User: What is the target?

Reply: It is a DUF424 domain-containing protein from Sulfolobaceae; the sequence may cover just one domain.

User: Here is the target sequence: MKVSLNIIRREGYVFVNICEPELIGKTFKEGEVNLVINKEFYEGQEVSLDYAFSLLDEANVVSIVGNKIIEEAVKRGFLKEEGVISIQGVKFAQIYNM
And the starting antibody Fv: VH: QVQLQESGPGLVKPSETLSLTCTVSGFSGEPLIIHWVRQAPGKGLEWLGVIDGNGKSNYNTPFTSRLTISVDTSKNQFSLKLSSVTAADTAVYYCARERLGYFEHWGQGTLVTVSS VL: EIVLTQSPDFQSVTPKEKVTITCRASQSLLNRLHWYQQKPDQSPKLLIKHATTLESGIPSRFSGSGSGTDFTLTINSLEAEDAATYYCQQSYSLPLTFGQGTKLEIK

The predicted pose of the binder on its target:
């Protein structure tokens, strides 16, 4: 599958943002929790899922949005189910490598 | 396996425009972030600029008025144009593909000589 | 812009000896410092990424250390084929910059 990959650098920190392309620009709300899929943060180049996963250990912060991506990341052991947030049926997770 | 190949004329007259193409092949589902780096004979490496597959670019400050980097995504070709060249622009020109700040893959380089 | 200063500029070395090359940055880079080898008439070749991580396919005699402003490339038993020029490069911020290079020659 193809995913949107956006890489942001801020003062030496590397942020890797991975998103299912159809979700970019949407907002999901559940109670006090908002998931805003900001275009500036998530819109990038479309890449393979395998390439995107190859970056997970090299970035300082990884943000992942999308049910298919997160289900595969849990299946491969990159994420634990307990670390996944679901908002209006849309899954989001972050990985921190400090 | 990703491969990069620079091409273009090896000789350019002073005051004219140096024009090079970097052709990228052997990738599958990978982003393209291409840098141009040059090396004057016997000297070190000098970063010129970068462009991504969406056409977003950034140029090293001394070159902002003379340098244009562009992409044709249909051909996976990245172009460099440097206007108003002088003998100081004589160098080997490399394109290189970035991964998280470092250059995993480099082209073979192409020597451009600026001479009348 | 971030200045990278390598030391030494040149070193004549004996095979099987340990070689140490330093790169000092004008500001903290965290770990965003990379090392390259360049042999005559060849493109640079990545050796070390993010200060300490050995690139796949690079011999284990090469290692990188340091963080912040002071970084070291070590060759732990120099082989004749290691005669080359070595460059550090930072990716902390644009513009990307390289050190001036360190040339190693075989005695």
Where is the site?

Reply: It spans a helix bearing Tyr51, Ser54, Leu55 and Glu58, strands bearing Ile7, Arg9, Gln45, Val47 and Ser48, and loops around Gly12, Gly44 and Asn60. Target residues have no prefix, while H: and L: mark the antibody's heavy and light chains, each numbered sequentially. All structures and binding effects here are computed, with none measured.

User: What does L:tyrosine 92 to tryptophan do in CDR-L3?

Reply: Predicted affinity is lower, so the starting Fv remains the working design. Both rings lie against Glu11 and Gly12, but tryptophan lacks the hydroxyl and loses the hydrogen bond to the Glu11 backbone. That loss, with others at H:Gly29 and L:Leu30, may outweigh a new salt bridge from L:Lys49 to Glu58.

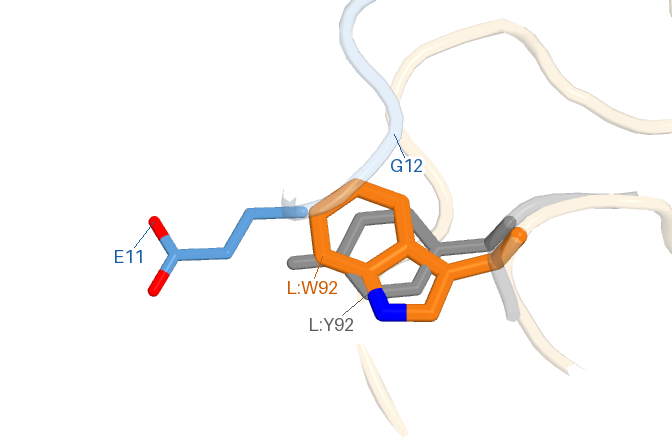
L:Tyr92 (gray) becomes tryptophan (orange) beside the target's Glu11 and Gly12 (blue). The close-ups each come from a single predicted structure, whose polar contacts are dashed; a bond that most other predictions lack is treated as absent in the text.

User: And H:glycine 29 to threonine in CDR-H1, with H:arginine 99 to lysine in CDR-H3?

Reply: This design ranks worse and is dropped. Lysine preserves the Glu58 salt bridge and the bond to Ser54's side chain, but loses arginine's bond to that serine's backbone. H:Thr29 only brushes the strand where glycine hydrogen-bonds to Ser48. Either replacement could be responsible.

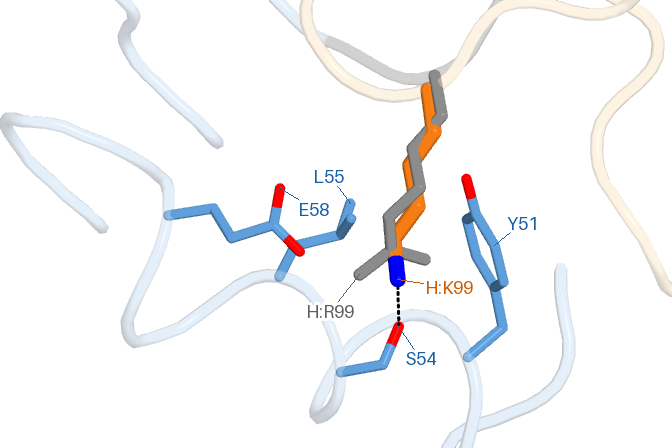
H:Arg99 becomes lysine near Ser54, Leu55 and Glu58.

User: What about H:leucine 100 to tyrosine in CDR-H3, plus L:tyrosine 92 to arginine?

Reply: The pair is predicted to be very damaging and is discarded. No reliable binding arrangement emerges. H:Leu100 normally nestles against Ile7, Leu55 and Glu58, where tyrosine may be too bulky, but the ring at L:92 disappears too.

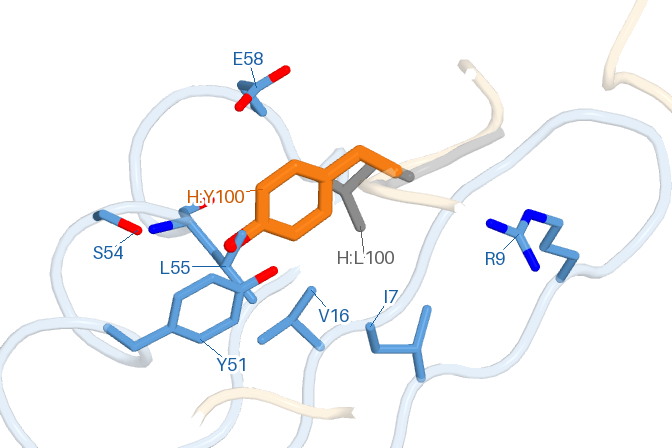
H:Leu100 becomes tyrosine, overlaid on the earlier pose near Ile7, Leu55 and Glu58.

User: H:glycine 29 to asparagine, with H:aspartate 52 to leucine in CDR-H2?

Reply: It ranks far worse, so neither stays. Beforehand, H:Gly29 bonds to Ser48 and H:Asp52 merely grazes Gln45. The variant cannot be placed with confidence, leaving the cause open.

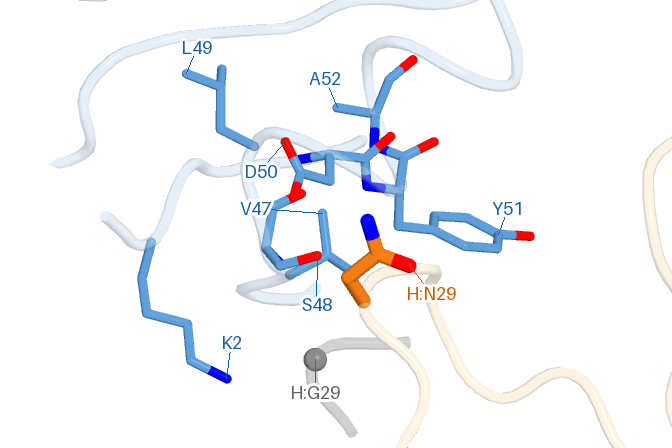
H:Gly29 becomes asparagine, superimposed on the earlier pose near Lys2, Val47 and Ser48.

User: How do H:serine 28 to proline and H:glycine 29 to leucine fare in CDR-H1?

Reply: Together they are predicted to stabilize the complex, giving a new working design. Leucine keeps the backbone-to-backbone bond with Ser48, gives up glycine's other bond there, and rests against Lys2, Val47 and Ser48. H:Ser28 hardly reaches Ser48, and proline makes no lasting contact, though it might stiffen the loop. This comparison cannot separate their contributions.

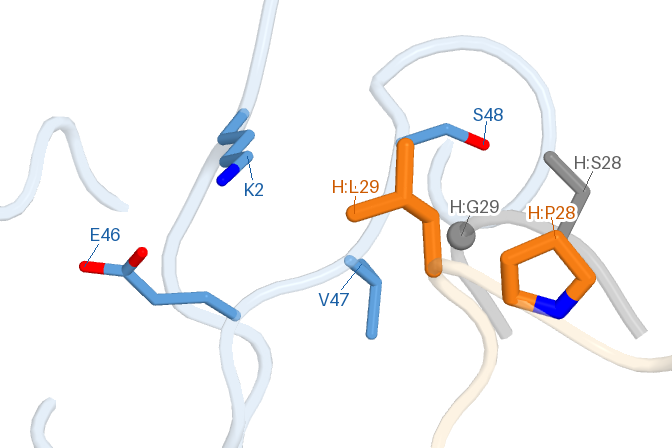
H:Ser28 becomes proline and H:Gly29 leucine, near Lys2, Val47 and Ser48.

User: What about L:arginine 32 to lysine in CDR-L1?

Reply: Predicted affinity is higher, and lysine joins the working design. Arginine touches Gly12 and hydrogen-bonds to its backbone and to Asn60; lysine keeps only the Asn60 bond. The contacts do not explain the gain.

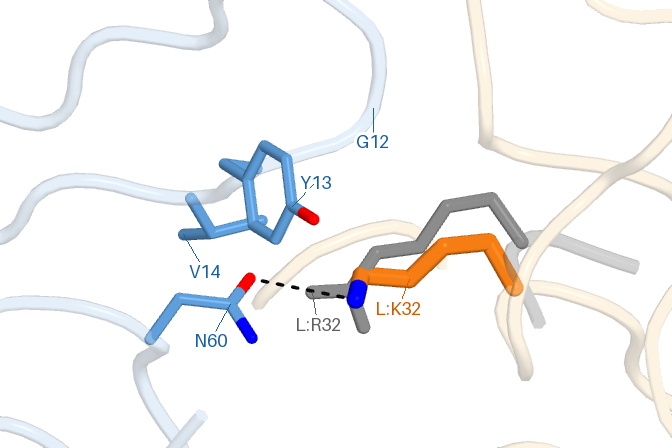
L:Arg32 becomes lysine near Gly12, Val14 and Asn60.

User: And H:glycine 53 to proline in CDR-H2?

Reply: This is predicted to destabilize the complex greatly and is set aside. Glycine only skims Gln45, yet the variant has no dependable placement. Proline's constrained backbone may prevent a loop shape that glycine allows.

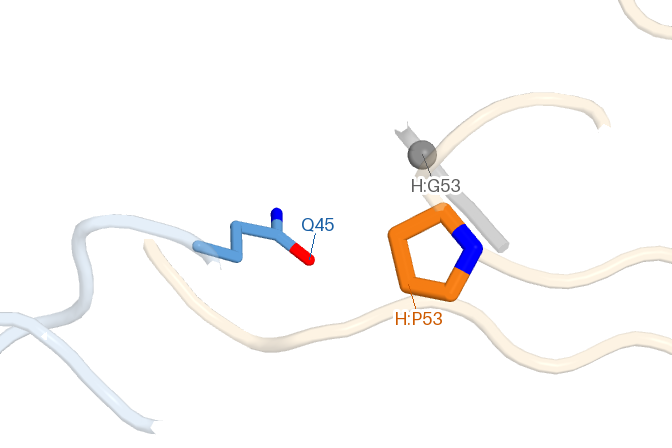
H:Gly53 becomes proline beside Gln45.

User: Next door, H:asparagine 54 to arginine?

Reply: It is predicted to be tolerated, ranking about level, so asparagine stays. Arginine trades a hydrogen bond to the Gly44 backbone for one to the Glu43 backbone, forms a salt bridge with Glu43, and lies along Glu43 to Gln45. The cost of ordering and desolvating a long, charged side chain may cancel those additions.

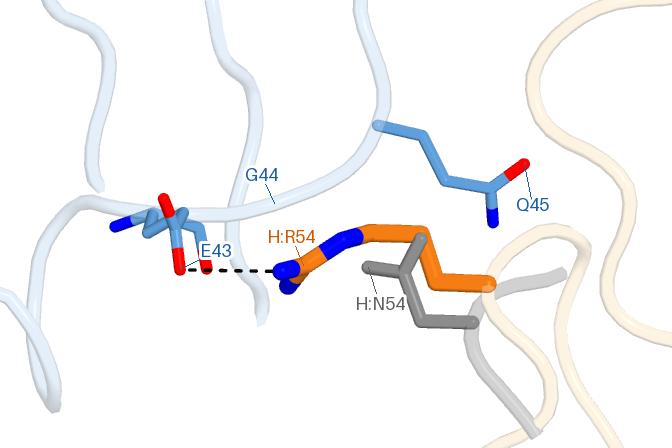
H:Asn54 becomes arginine alongside Glu43, Gly44 and Gln45.

User: What of H:leucine 29 to valine, with H:glutamate 98 to proline in CDR-H3?

Reply: The design is predicted to bind far more weakly and is dropped. Its placement is uncertain, but proline cannot reproduce glutamate's salt bridge to Arg9 and may distort the loop. Valine could also disturb the fit against Val47 and Ser48.

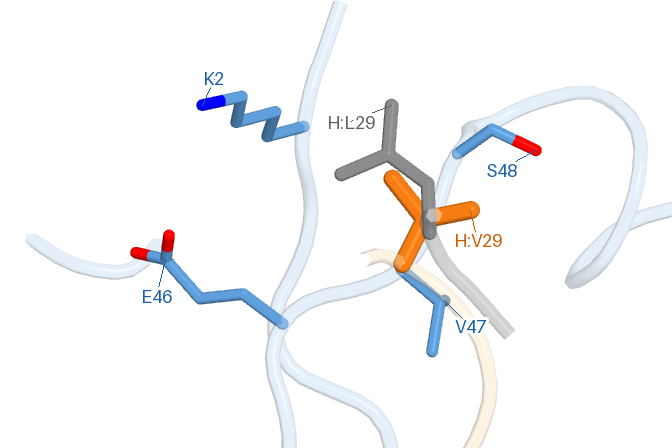
H:Leu29 becomes valine, laid over the earlier pose near Lys2, Val47 and Ser48.

User: And H:leucine 29 to threonine alone?

Reply: Predicted affinity is essentially unchanged, and leucine remains. Threonine retains the backbone bond and packing with Ser48 but gives up Lys2 and Val47, suggesting that leucine's extra reach is worth little.

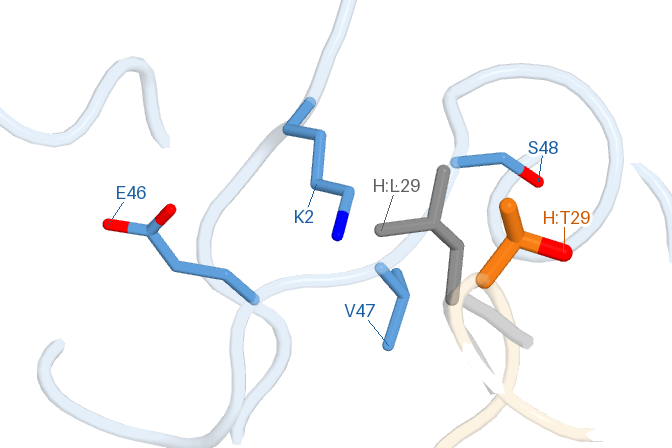
H:Leu29 becomes threonine near Lys2, Val47 and Ser48.

User: H:aspartate 52 to tyrosine together with H:arginine 99 to tyrosine?

Reply: That ranks far worse and is not kept. No convincing complex is modelled. Tyrosine cannot replace arginine's salt bridge to Glu58, a plausible cause, although a large ring at H:52, where aspartate just reaches Gln45, could also hurt.

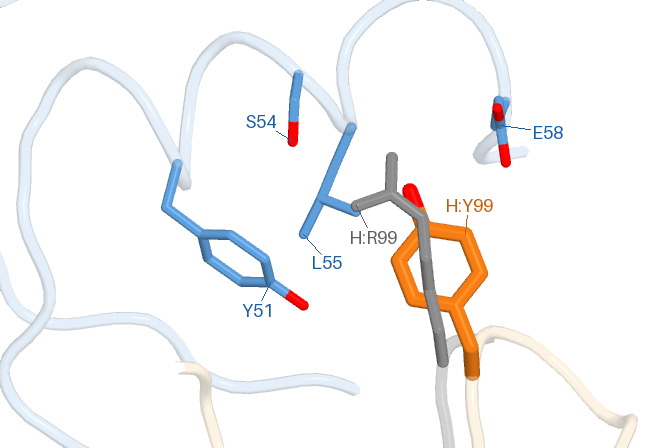
H:Arg99 becomes tyrosine near Tyr51, Ser54 and Glu58.

User: What about H:leucine 29 to glycine, the original residue?

Reply: This design is predicted to bind more tightly and becomes the working design. Leucine's packing goes, while the additional hydrogen bond from the binder's backbone to Ser48 returns. Backbone fit seems to matter more than bulk here, which hints that H:Pro28 drives the earlier paired gain.

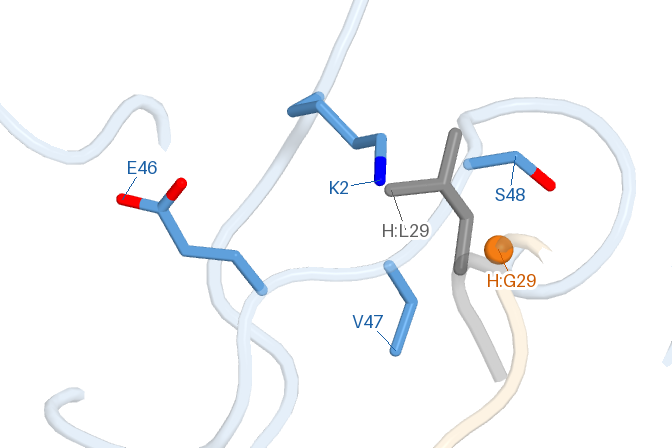
H:Leu29 becomes glycine near Lys2, Val47 and Ser48.

User: And H:glutamate 30 to aspartate in CDR-H1?

Reply: Predicted affinity is much lower, so glutamate stays. Both residues lean on Tyr51, but with aspartate, H:Gly29 loses its additional Ser48 bond and H:Pro31 leaves Leu5. The shorter side chain may pull the loop out of position despite carrying the same charge.

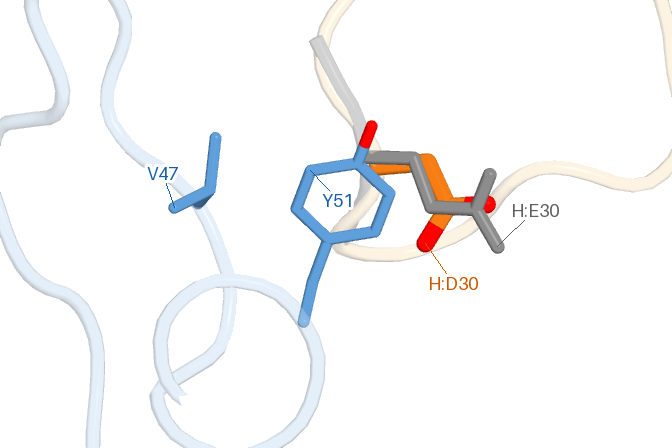
H:Glu30 becomes aspartate near Val47 and Tyr51.

User: How does H:glycine 53 to proline fare in the current working design?

Reply: Again it is predicted to be very damaging and is rejected. This time proline presses against Gln45, H:Asn54 bonds to that residue, and L:Lys32 bonds to the Gly12 backbone. However, CDR-H1 loses the H:Leu32 backbone bond to Gln45, the additional Ser48 bond and the Leu5 contact. Proline apparently gains its local contact at the neighboring loop's expense.

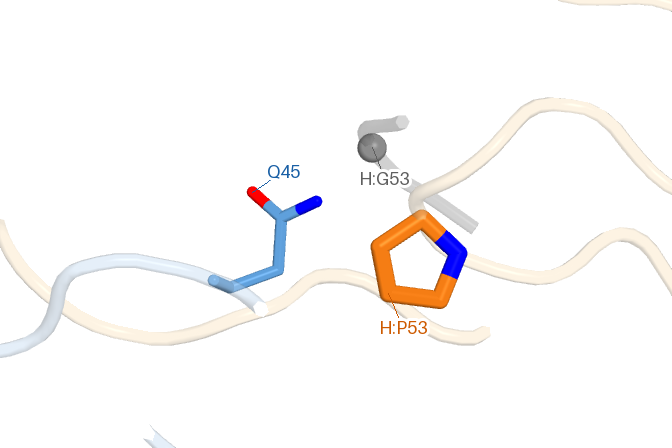
Proline replaces H:Gly53 next to Gln45.

User: L:histidine 50 to glutamine in CDR-L2?

Reply: It ranks about the same, and histidine is retained. The ring sits against Glu58, which glutamine scarcely reaches, so that contact probably contributes little.

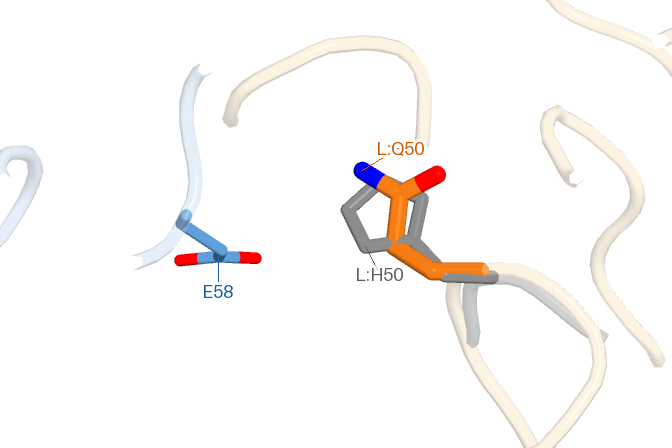
L:His50 becomes glutamine beside Glu58.

User: And H:asparagine 54 to threonine, with H:tyrosine 102 to isoleucine in CDR-H3?

Reply: The pair is predicted to bind more weakly and is left out. Threonine touches Gly44 without asparagine's hydrogen bond, while isoleucine loses tyrosine's bond and packing with Glu58. The light chain also gains contact with Gly12 but loses contacts with Tyr13, Glu58 and Asn60. Removing tyrosine's hydroxyl may matter, but neither replacement is tested alone.

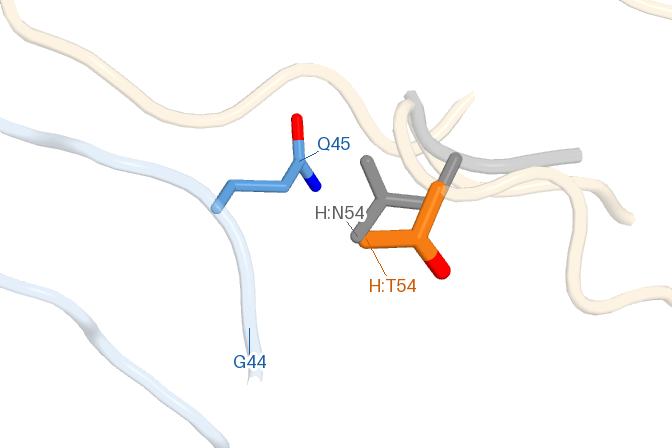
H:Asn54 becomes threonine near Gly44 and Gln45.

User: Which design is best overall?

Reply: The one combining H:serine 28 to proline with L:arginine 32 to lysine. It ranks far better than the start, and its interface is predicted with confidence.

Its sequence: VH: QVQLQESGPGLVKPSETLSLTCTVSGFPGEPLIIHWVRQAPGKGLEWLGVIDGNGKSNYNTPFTSRLTISVDTSKNQFSLKLSSVTAADTAVYYCARERLGYFEHWGQGTLVTVSS VL: EIVLTQSPDFQSVTPKEKVTITCRASQSLLNKLHWYQQKPDQSPKLLIKHATTLESGIPSRFSGSGSGTDFTLTINSLEAEDAATYYCQQSYSLPLTFGQGTKLEIK

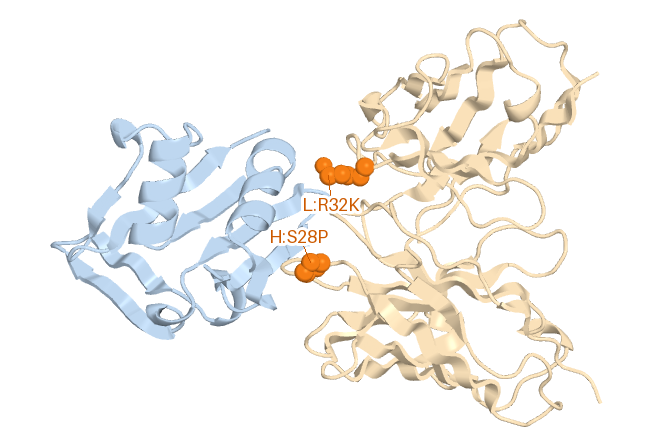
The final complex shows the target in pale blue and the binder in pale orange, with side chains that differ from the start as orange spheres.

User: So what does this target want from a binder?

Reply: The predictions favor a CDR-H3 with complementary charges around a hydrophobic contact: acidic H:Glu98 for Arg9, basic H:Arg99 for Ser54 and Glu58, aliphatic H:Leu100 for Ile7 and Leu55, and the H:Tyr102 hydroxyl for Glu58. Evidence for each comes from paired replacements, so their individual weights are uncertain.

Along the strand from Gln45 to Ser48, they favor a CDR-H1 that bonds through its backbone at H:Gly29 and H:Leu32, possibly steadied by H:Pro28, with H:Glu30 and H:Pro31 against Tyr51. In the light chain, they prefer L:Lys32 at Asn60 and L:Tyr92 at the Glu11 backbone.

They argue against proline at H:53, aspartate at H:30 and tryptophan at L:92. H:54 and L:50 tolerate the single replacements tried, but extra side-chain contacts alone do not ensure higher predicted affinity, especially when CDR-H1 loses backbone hydrogen bonds.